Side-chain choices in a nanobody designed against CcmA

The target, the heme ABC transporter ATP-binding protein CcmA from Salinisphaeraceae (possibly a single domain of it): MAWQCSSRRHGQRLRRPACLAGPSFGRAVHRDVLMSSPVMLTAEGLVITRGDRVLLRGFDLSVDPGERVHLKGPNGVGKSTLIKVLCGLRRAEEGRVCWHGTDIRHDPDSYERSLLYIGHENALNPDLSAVENLHSLQAILGCETEGVERALQDAGLKGRMHLPCRKLSAGQRRRAALSRLLSSRHPLWILDEPAAALDAAGRAWLEAMMLAHGEAGGAVLFSAHEPLAEAGCRVVELT

The starting nanobody: QVQLVESGGGLVQPGRSLRLSCAASGYEFAIILMAWYRQAPGKQRELVASITYYGNTKYADSVKGRFTISRDNGKNTVYLQMNSLKPEDTAVYYCNVKGYNYWGQGTQVTVSS

In silico complex, binder last:
Amino acid sequence: MAWQCSSRRHGQRLRRPACLAGPSFGRAVHRDVLMSSPVMLTAEGLVITRGDRVLLRGFDLSVDPGERVHLKGPNGVGKSTLIKVLCGLRRAEEGRVCWHGTDIRHDPDSYERSLLYIGHENALNPDLSAVENLHSLQAILGCETEGVERALQDAGLKGRMHLPCRKLSAGQRRRAALSRLLSSRHPLWILDEPAAALDAAGRAWLEAMMLAHGEAGGAVLFSAHEPLAEAGCRVVELT
Amino acid sequence: QVQLVESGGGLVQPGRSLRLSCAASGYEFAIILMAWYRQAPGKQRELVASITYYGNTKYADSVKGRFTISRDNGKNTVYLQMNSLKPEDTAVYYCNVKGYNYWGQGTQVTVSS
């Protein structure tokens, strides 16, 4: 159990007390929600394996408010596995992941309320529409379902959001999954290959959402082959 | 193709108000980042205000407290309410969508007695 809205379904210069910046206590205006819950994610000494193979050893990371962090490296280096560990969906062999200084395993509900995770898979039932999928997902996670149709329209799915997802293109299915970013109130976004299947217009749209989130004091951690957001991304190379 | 149409400029006396509009068309998606820029004669184009889909705003120091940017979430339209206008606000005002290098013809604002 490690995420706010699905299956298993988010540095130096910050002077604010990380512990006091925990989960938001209100549903204030969008801007206030982001500022009342400053991002403070750390990974400390992670050892991550796949079977007998060590993918990462002694891995450290910090993600601070306003940052867009690009996890870069070749396929198979462990980007998706690291992302799942950072989301609390998988345990590292060693080390810990902390949110505001507290191991995410000690207070997983608090971390889940601060994190929006979108995985490499869209997690859409192909027999259901985009609307049905997202309503079902929000209901399972105990989240609000209001605004799902508007987010899907704003993701360019007007006229298609009621078709079974198997009838959507790969790009349309990816945009349906990414529409959750439009209604997000989570300070931390963790996105695994979010631009996969998007054309240039969809990529520009995604990059703008990531930039706006960072400018509002949120943070984005993402994997990608190519740079997504211009200027200001911090690159973390995995070798 | 994306099209941006600015309107609402004019000639006004100092201390008066104007409201600019920018309508964007040709987008399949909601526009995430919209901004107003201005360019006075002999000066470089400068950012005046910006707004995100999420409602976060930024303002140039020279206009804070006098100008208000807003948007209609359903229409891909952004507005600039300009109060307490000063002669130094005289410029051509342009709107821009982040990620697209398109500048329309703009709308002229002239503040003089």
């Amino acid at each position: 159990m490690a995420w706010q809205c699905s299956s298993r379904r988010h540095g130096q210069r910050l002077r604010r007390p990380a512990c006091l910046a925990g989960p938001s206590f209100g549903r204030a205006v969008h801007r206030d929600v982001l500022m009342s819950s400053p991002v403070m994610l750390t990974a400390e000494g992670l050892v991550i394996t796949r079977g007998d193979r060590v993918l990462l050893r002694g891995f450290d990371l910090s993600v601070d408010p306003g940052e867009r962090v690009h996890l870069k490296g070749p396929n198979g280096v462990g980007k998706s596995t690291l992302i799942k560990v950072l989301c609390g969906l998988r345990r590292a062999e060693e080390g810990r992941v902390c949110w505001h200084g507290t191991d995410i395993r000690h207070d997983p509900d608090s971390y889940e309320r601060s994190l929006l995770y979108i995985g490499h898979e869209n997690a859409l039932n192909p027999d259901l529409s985009a609307v049905e999928n997202l309503h079902s997902l929000q209901a399972i996670l105990g989240c609000e379902t209001e605004g799902v149709e508007r987010a899907l329209q704003d993701a360019g799915l007007k006229g298609r959001m009621h078709l079974p997802c198997r009838k959507l293109s790969a790009g349309q299915r990816r945009r349906a999954a990414l529409s959750r970013l439009l209604s997000s109130r989570h300070p931390l976004w963790i996105l695994d290959e979010p631009a996969a299947a998007l054309d240039a217009a969809g990529r520009a749209w995604l990059e703008a959402m990531m930039l706006a989130h960072g400018e509002a004091g949120g943070a984005v951690l993402f994997s990608a082959h190519e740079p997504l957001a211009e200027a200001g991304c911090r690159v973390v190379e995995l070798t | 193709q994306v099209q941006l149409v600015e309107s609402g400029g004019g000639l006004v006396q100092p201390g008066r108000s104007l409201r600019l509009s920018c309508a964007a068309s040709g987008y399949e998606f909601a526009i995430i980042l919209m901004a107003w820029y201005r360019q006075a004669p002999g000066k470089q184009r400068e950012l005046v205000a910006s707004i995100t889909y999420y409602g976060n705003t930024k303002y140039a120091d020279s206009v804070k407290g006098r100008f208000t940017i807003s948007r209609d979430n359903g229409k891909n339209t952004v507005y600039l309410q300009m109060n307490s206008l000063k002669p130094e606000d005289t410029a051509v005002y342009y709107c821009n969508v982040k990620g697209y290098n398109y500048w329309g013809q703009g709308t002229q604002v002239t503040v003089s007695s």

The site was mostly helical, with nonpolar residues such as Leu182, Trp205, Ala208, Met209 and Ala212 alongside the charged Asp154, Arg175 and Glu215. Numbering is sequential along each chain, with no antibody scheme, so residues beyond 113 always belong to the target; lower numbers are the nanobody's unless stated.

Structures and effects on binding were all computed, from a model's assessment of the interface, rather than measured. Each round altered the baseline, meaning the best design so far.

1. Tyr53→Ile + Lys58→Tyr, both in CDR2, was predicted to destabilize the complex severely. Tyr53 had hydrogen-bonded to Asp154 and rested against Leu182, while Lys58 had formed a salt bridge with Glu215. Isoleucine offers no hydroxyl and tyrosine no positive charge, but the model found no reliable pose, so neither loss could be singled out.

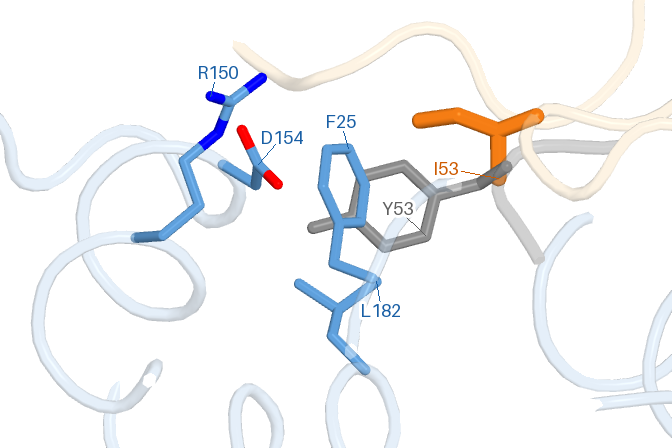
Tyr53→Ile near the target's Arg150, Asp154 and Leu182, with the old side chain gray, the new one orange and target residues blue. Throughout, dashed lines are the polar contacts of just the one model drawn; the text counts only contacts that most of the models share.

2. Ala30→Gln + Tyr53→Arg + Lys58→His made the nanobody far less likely to bind, by the model. Ala30, in CDR1, had sat against Asp154, their backbones hydrogen-bonded. Glutamine needs more room, and the mostly neutral histidine is a poor substitute for lysine in a salt bridge. Without a trustworthy pose, these remained possible explanations only.

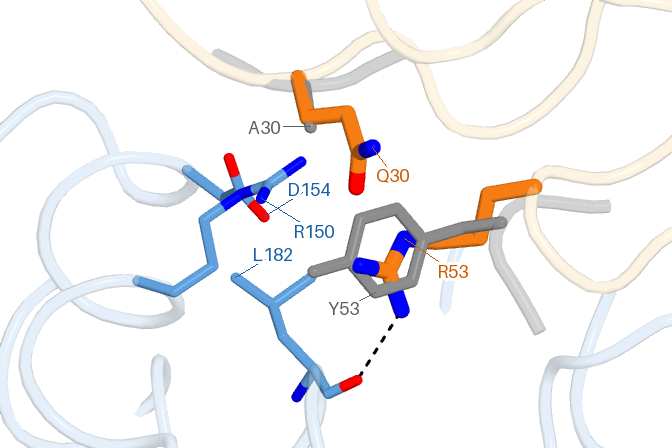
Tyr53→Arg and Ala30→Gln beside the target's Arg150, Asp154 and Leu182.

3. Phe29→Tyr, in CDR1, was computed to be favorable. The ring kept its contacts with Ala155, Arg175, Ala201, Gly202 and Trp205 and gained a hydrogen bond to Arg175. The added hydroxyl apparently supplied a polar partner without sacrificing packing. Although Asn56 lost touch with the target's Arg31, this design became the baseline.

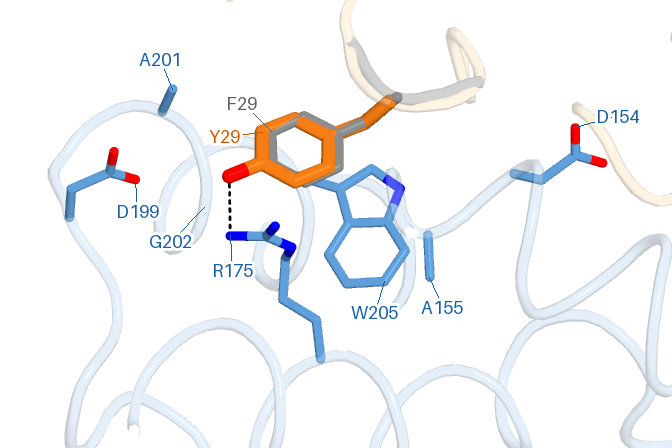
Phe29→Tyr among the target's Ala155, Arg175, Ala201, Gly202 and Trp205.

4. Ile32→Pro, also in CDR1, was predicted to be harmful. Proline met the same nonpolar patch of Trp205, Ala208 and Met209. Elsewhere, Ala30 gained a backbone hydrogen bond to Trp205 and Tyr54 lost contact with Ala212. Proline's constrained backbone may have shifted the loops, but the contacts gave no clear explanation. Ile32 stayed.

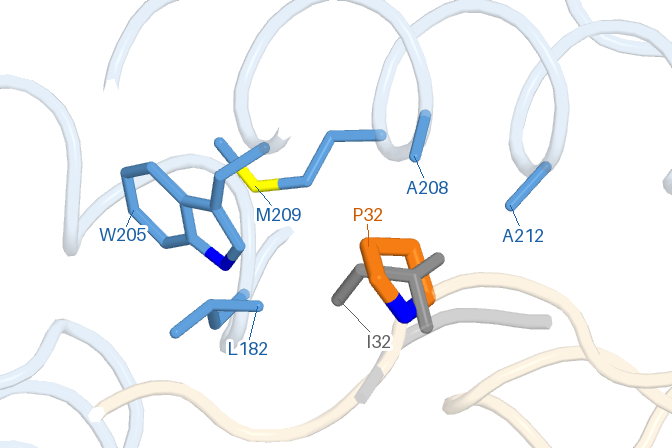
Ile32→Pro facing the target's Trp205, Ala208 and Met209.

5. Glu28→His + Ala30→Phe was computed to be strongly unfavorable, and no dependable pose emerged. Histidine could not reproduce the salt bridge from CDR1's Glu28 to Arg175, and phenylalanine may have been too bulky for the spot beside Asp154. Either could have been responsible.

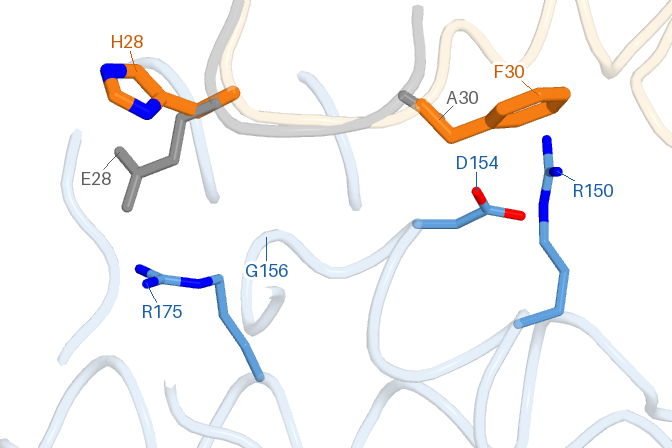
Ala30→Phe and Glu28→His near the target's Asp154, Gly156 and Arg175.

6. Tyr54→Trp + Tyr100→Glu was predicted to be harmless but no real help, so the baseline stood. In CDR2, tryptophan kept the hydrogen bond to the Leu181 backbone and the packing on Leu182, added a bond to the Leu182 backbone, and traded Ala212 for Trp189 and Met209. In CDR3, Tyr100 had touched Ala204 and bonded to the Trp205 backbone, whereas glutamate made no lasting contact. Leu33 also lost Leu211. Gains and losses may have cancelled.

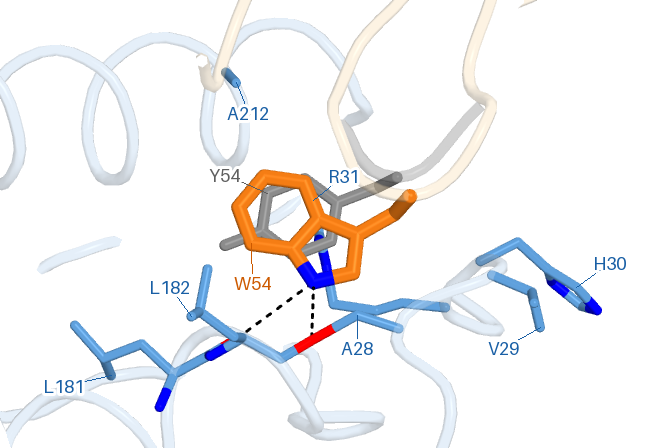
Tyr54→Trp near the target's His30, Leu181, Leu182 and Ala212.

7. With Tyr54→Asn, the model judged the nanobody less likely to bind. The short amide only grazed Leu182, giving up the Leu181 backbone bond and the Ala212 contact. Asn56 also came away from Ala216, and Lys58 lost its salt bridge. A large side chain at position 54 seemed to help seat the whole of CDR2.

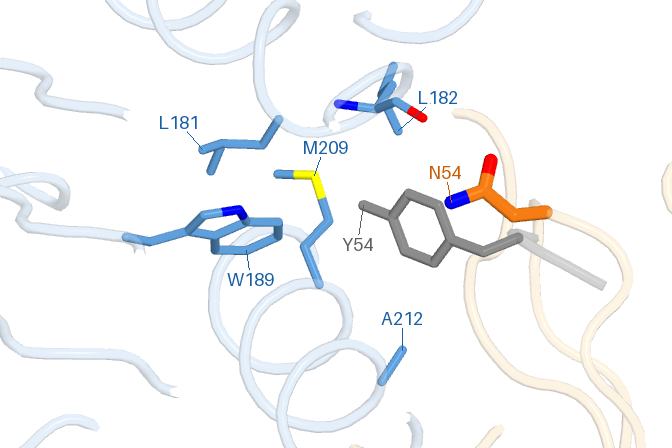
Tyr54→Asn beside the target's Leu181, Leu182 and Ala212.

8. Ala30→Val + Asn56→Arg + Tyr100→Ile was predicted to destabilize the complex. Val30 retained the Asp154 contacts, reached Leu182 and made a backbone hydrogen bond to Trp205. Arg56, in CDR2, kept Ala216 and added packing and a backbone bond with Glu215. However, Ile100 lost tyrosine's hydrogen bond and scarcely reached Ala204, Tyr29 lost Ala155, and Leu33 lost Leu211. New contacts evidently did not guarantee a better overall fit.

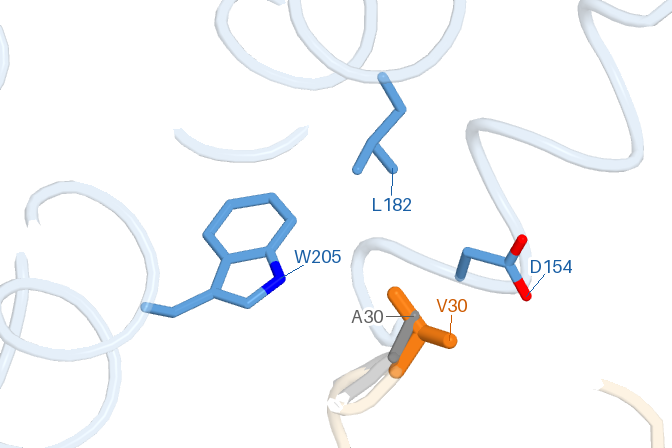
Ala30→Val among the target's Asp154, Leu182 and Trp205.

9. Tyr53→Arg, this time alone, was predicted to be very harmful. Arginine formed a salt bridge with Asp154 but gave up the ring's packing on Asp154 and Leu182. Its neighbor Tyr54 also lost its hold on Leu181 and Leu182. The ring probably supported both positions in a way that a charge pair could not.

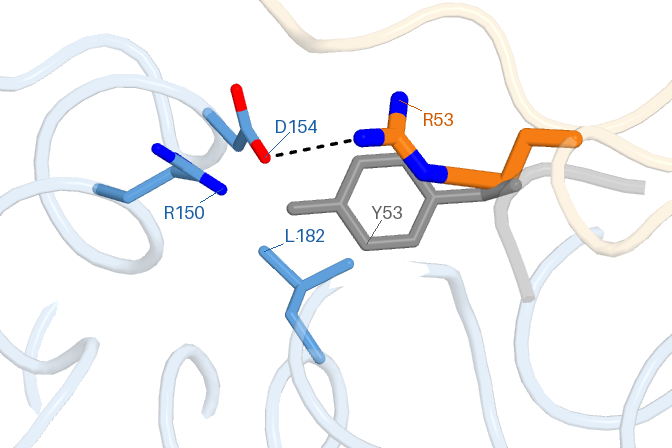
Tyr53→Arg with the target's Arg150, Asp154 and Leu182.

10. The model computed Tyr54→Arg to be unfavorable. Arginine hydrogen-bonded to the backbones of Leu182, Ser183 and Ser184, but lost tyrosine's nonpolar packing and brought a positive charge close to Arg185. Asn56 again left Ala216. Together with the asparagine result, this suggested that position 54 needed an aromatic surface as well as reach.

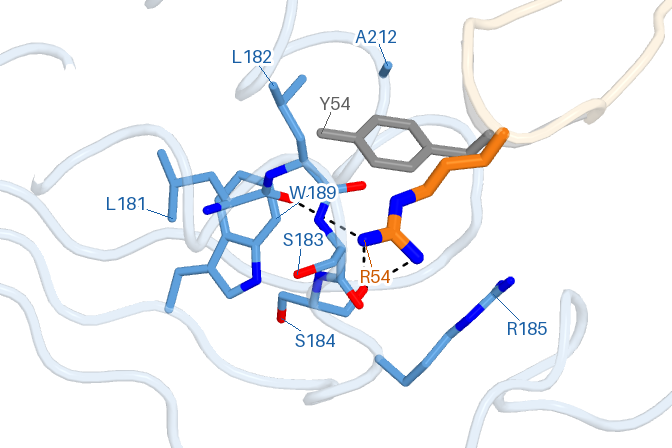
Tyr54→Arg near the target's Leu182, Ser183, Ser184 and Arg185.

11. Tyr29→Phe + Tyr53→Glu left the nanobody much less likely to bind, by the model, which could not place it with confidence. The first substitution removed the hydroxyl that had bonded to Arg175; the second put an acid where tyrosine had met the acidic Asp154. Since the starting design had docked with Phe29, Glu53 was the likelier culprit.

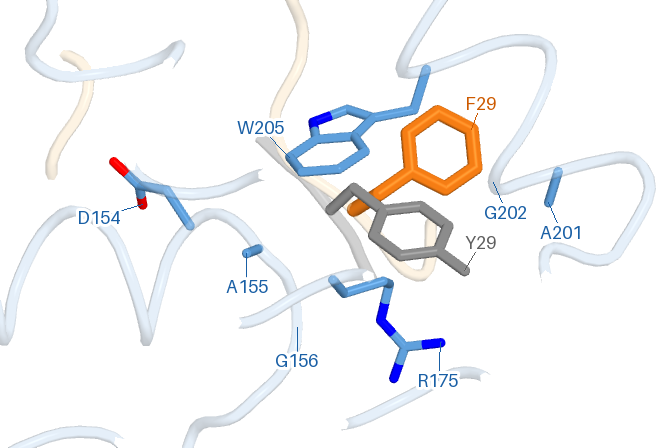
Tyr29→Phe, overlaid on the earlier design's pose, near the target's Ala155, Arg175 and Trp205.

12. Ile32→Leu was predicted to destabilize the complex greatly. Leucine still touched Ala208 and Met209 but lost Trp205, which both isoleucine and proline had reached. Leucine is an isomer of isoleucine that branches farther from the backbone, so shape probably mattered here beyond simple hydrophobicity.

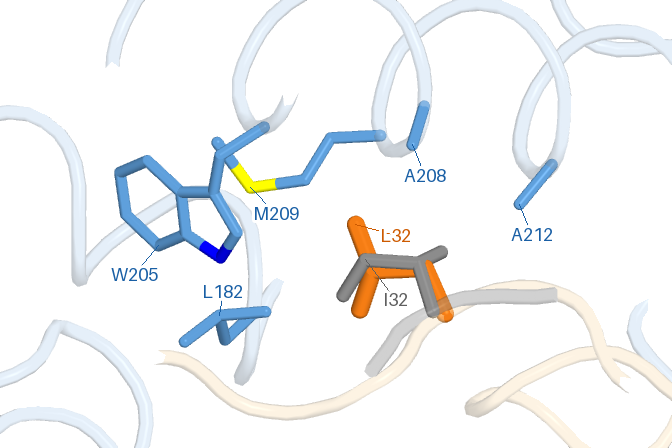
Ile32→Leu opposite the target's Trp205, Ala208 and Met209.

13. Tyr29→Asn + Ile32→Pro + Tyr54→Trp was predicted to stabilize the complex and became the baseline. Asn29 packed less widely but kept Ala155, Trp205 and the Arg175 hydrogen bond. Pro32 preserved isoleucine's contacts. Trp54 retained tyrosine's partners while adding Trp189 and a bond to the Leu182 backbone. Lys58 also gained a bond to the Glu215 backbone, and Tyr100 reached Ala208. Proline alone had been computed to be unfavorable, so its effect may have depended on its companions, but none of the three could be credited individually.

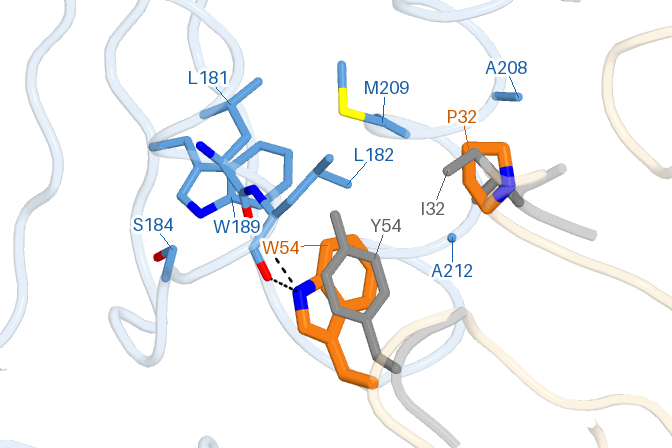
Tyr54→Trp and Ile32→Pro near the target's Leu182, Trp189, Ala208, Met209 and Ala212.

14. Leu33→Tyr + Lys58→Val + Tyr100→Lys was computed to be highly unfavorable, with no credible pose. Leu33, in CDR1, had lain against Leu211, Ala212 and Glu215, where tyrosine may have been too large. Valine could not replace Lys58's polar bonds to Glu215, and lysine brought charge to where Tyr100 had met Ala204 and Ala208. Their separate effects were unresolved.

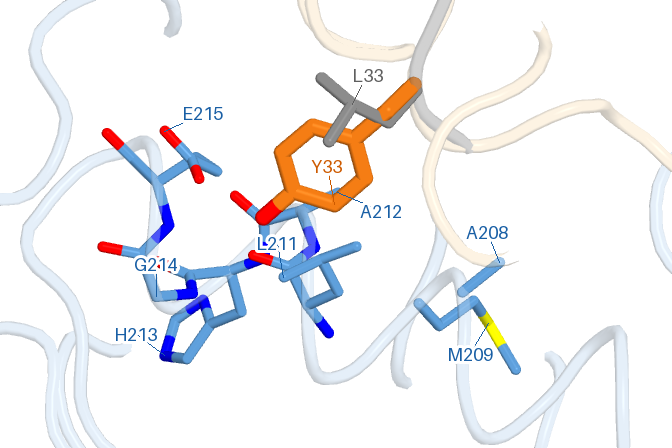
Leu33→Tyr, overlaid on the earlier design's pose, beside the target's Leu211, Ala212 and Glu215.

15. Asn29→His + Tyr100→Glu was predicted to be helpful and was kept. Histidine stayed against Ala155 and Trp205 but lacked the Arg175 hydrogen bond, while glutamate lost Ala208 and only brushed Ala204. These contacts did not explain the gain, though they suggested that neither that bond nor close CDR3 packing was essential.

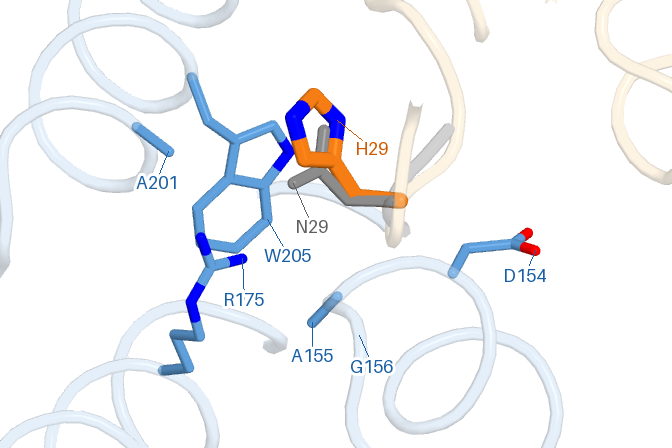
Asn29→His near the target's Ala155, Arg175 and Trp205.

The design from round 15 was the best overall, with a confidently modelled interface and a much greater predicted likelihood of binding than the start. It carried Phe29→His + Ile32→Pro + Tyr54→Trp + Tyr100→Glu.

The final nanobody: QVQLVESGGGLVQPGRSLRLSCAASGYEHAIPLMAWYRQAPGKQRELVASITYWGNTKYADSVKGRFTISRDNGKNTVYLQMNSLKPEDTAVYYCNVKGENYWGQGTQVTVSS

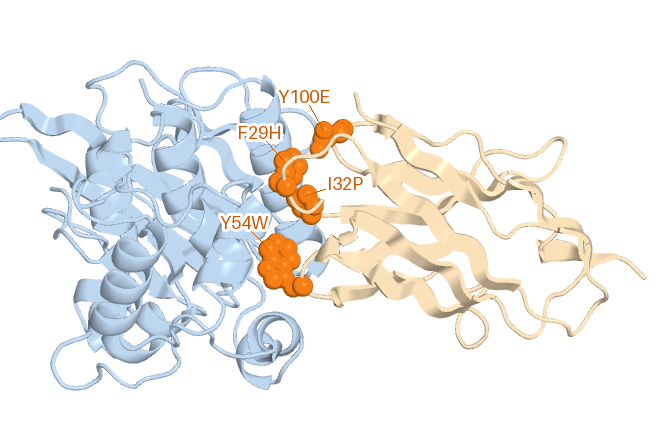
The final complex, with the target pale blue, the nanobody pale orange and side chains that differ from the start as orange spheres.

For this target, the predictions favor an interface carried by CDR1 and CDR2. Their clearest preferences are tyrosine at 53, meeting Asp154 and Leu182, and a large aromatic at 54 that packs on Leu182 while hydrogen-bonding to nearby backbone. Position 32 suits a compact nonpolar residue that reaches Trp205: isoleucine, or proline in the later combination. Position 29 accepts several side chains that touch Ala155 and Trp205, and the better designs had a polar group there.

The predictions also favor keeping the small Ala30 by Asp154, the aliphatic Leu33 by Leu211 and Ala212, and the positive Lys58 by Glu215, although these were only ever changed alongside other positions. They argue against leucine at 32, a short polar residue at 54, and arginine at 53 or 54, where new polar bonds came at the expense of aromatic packing.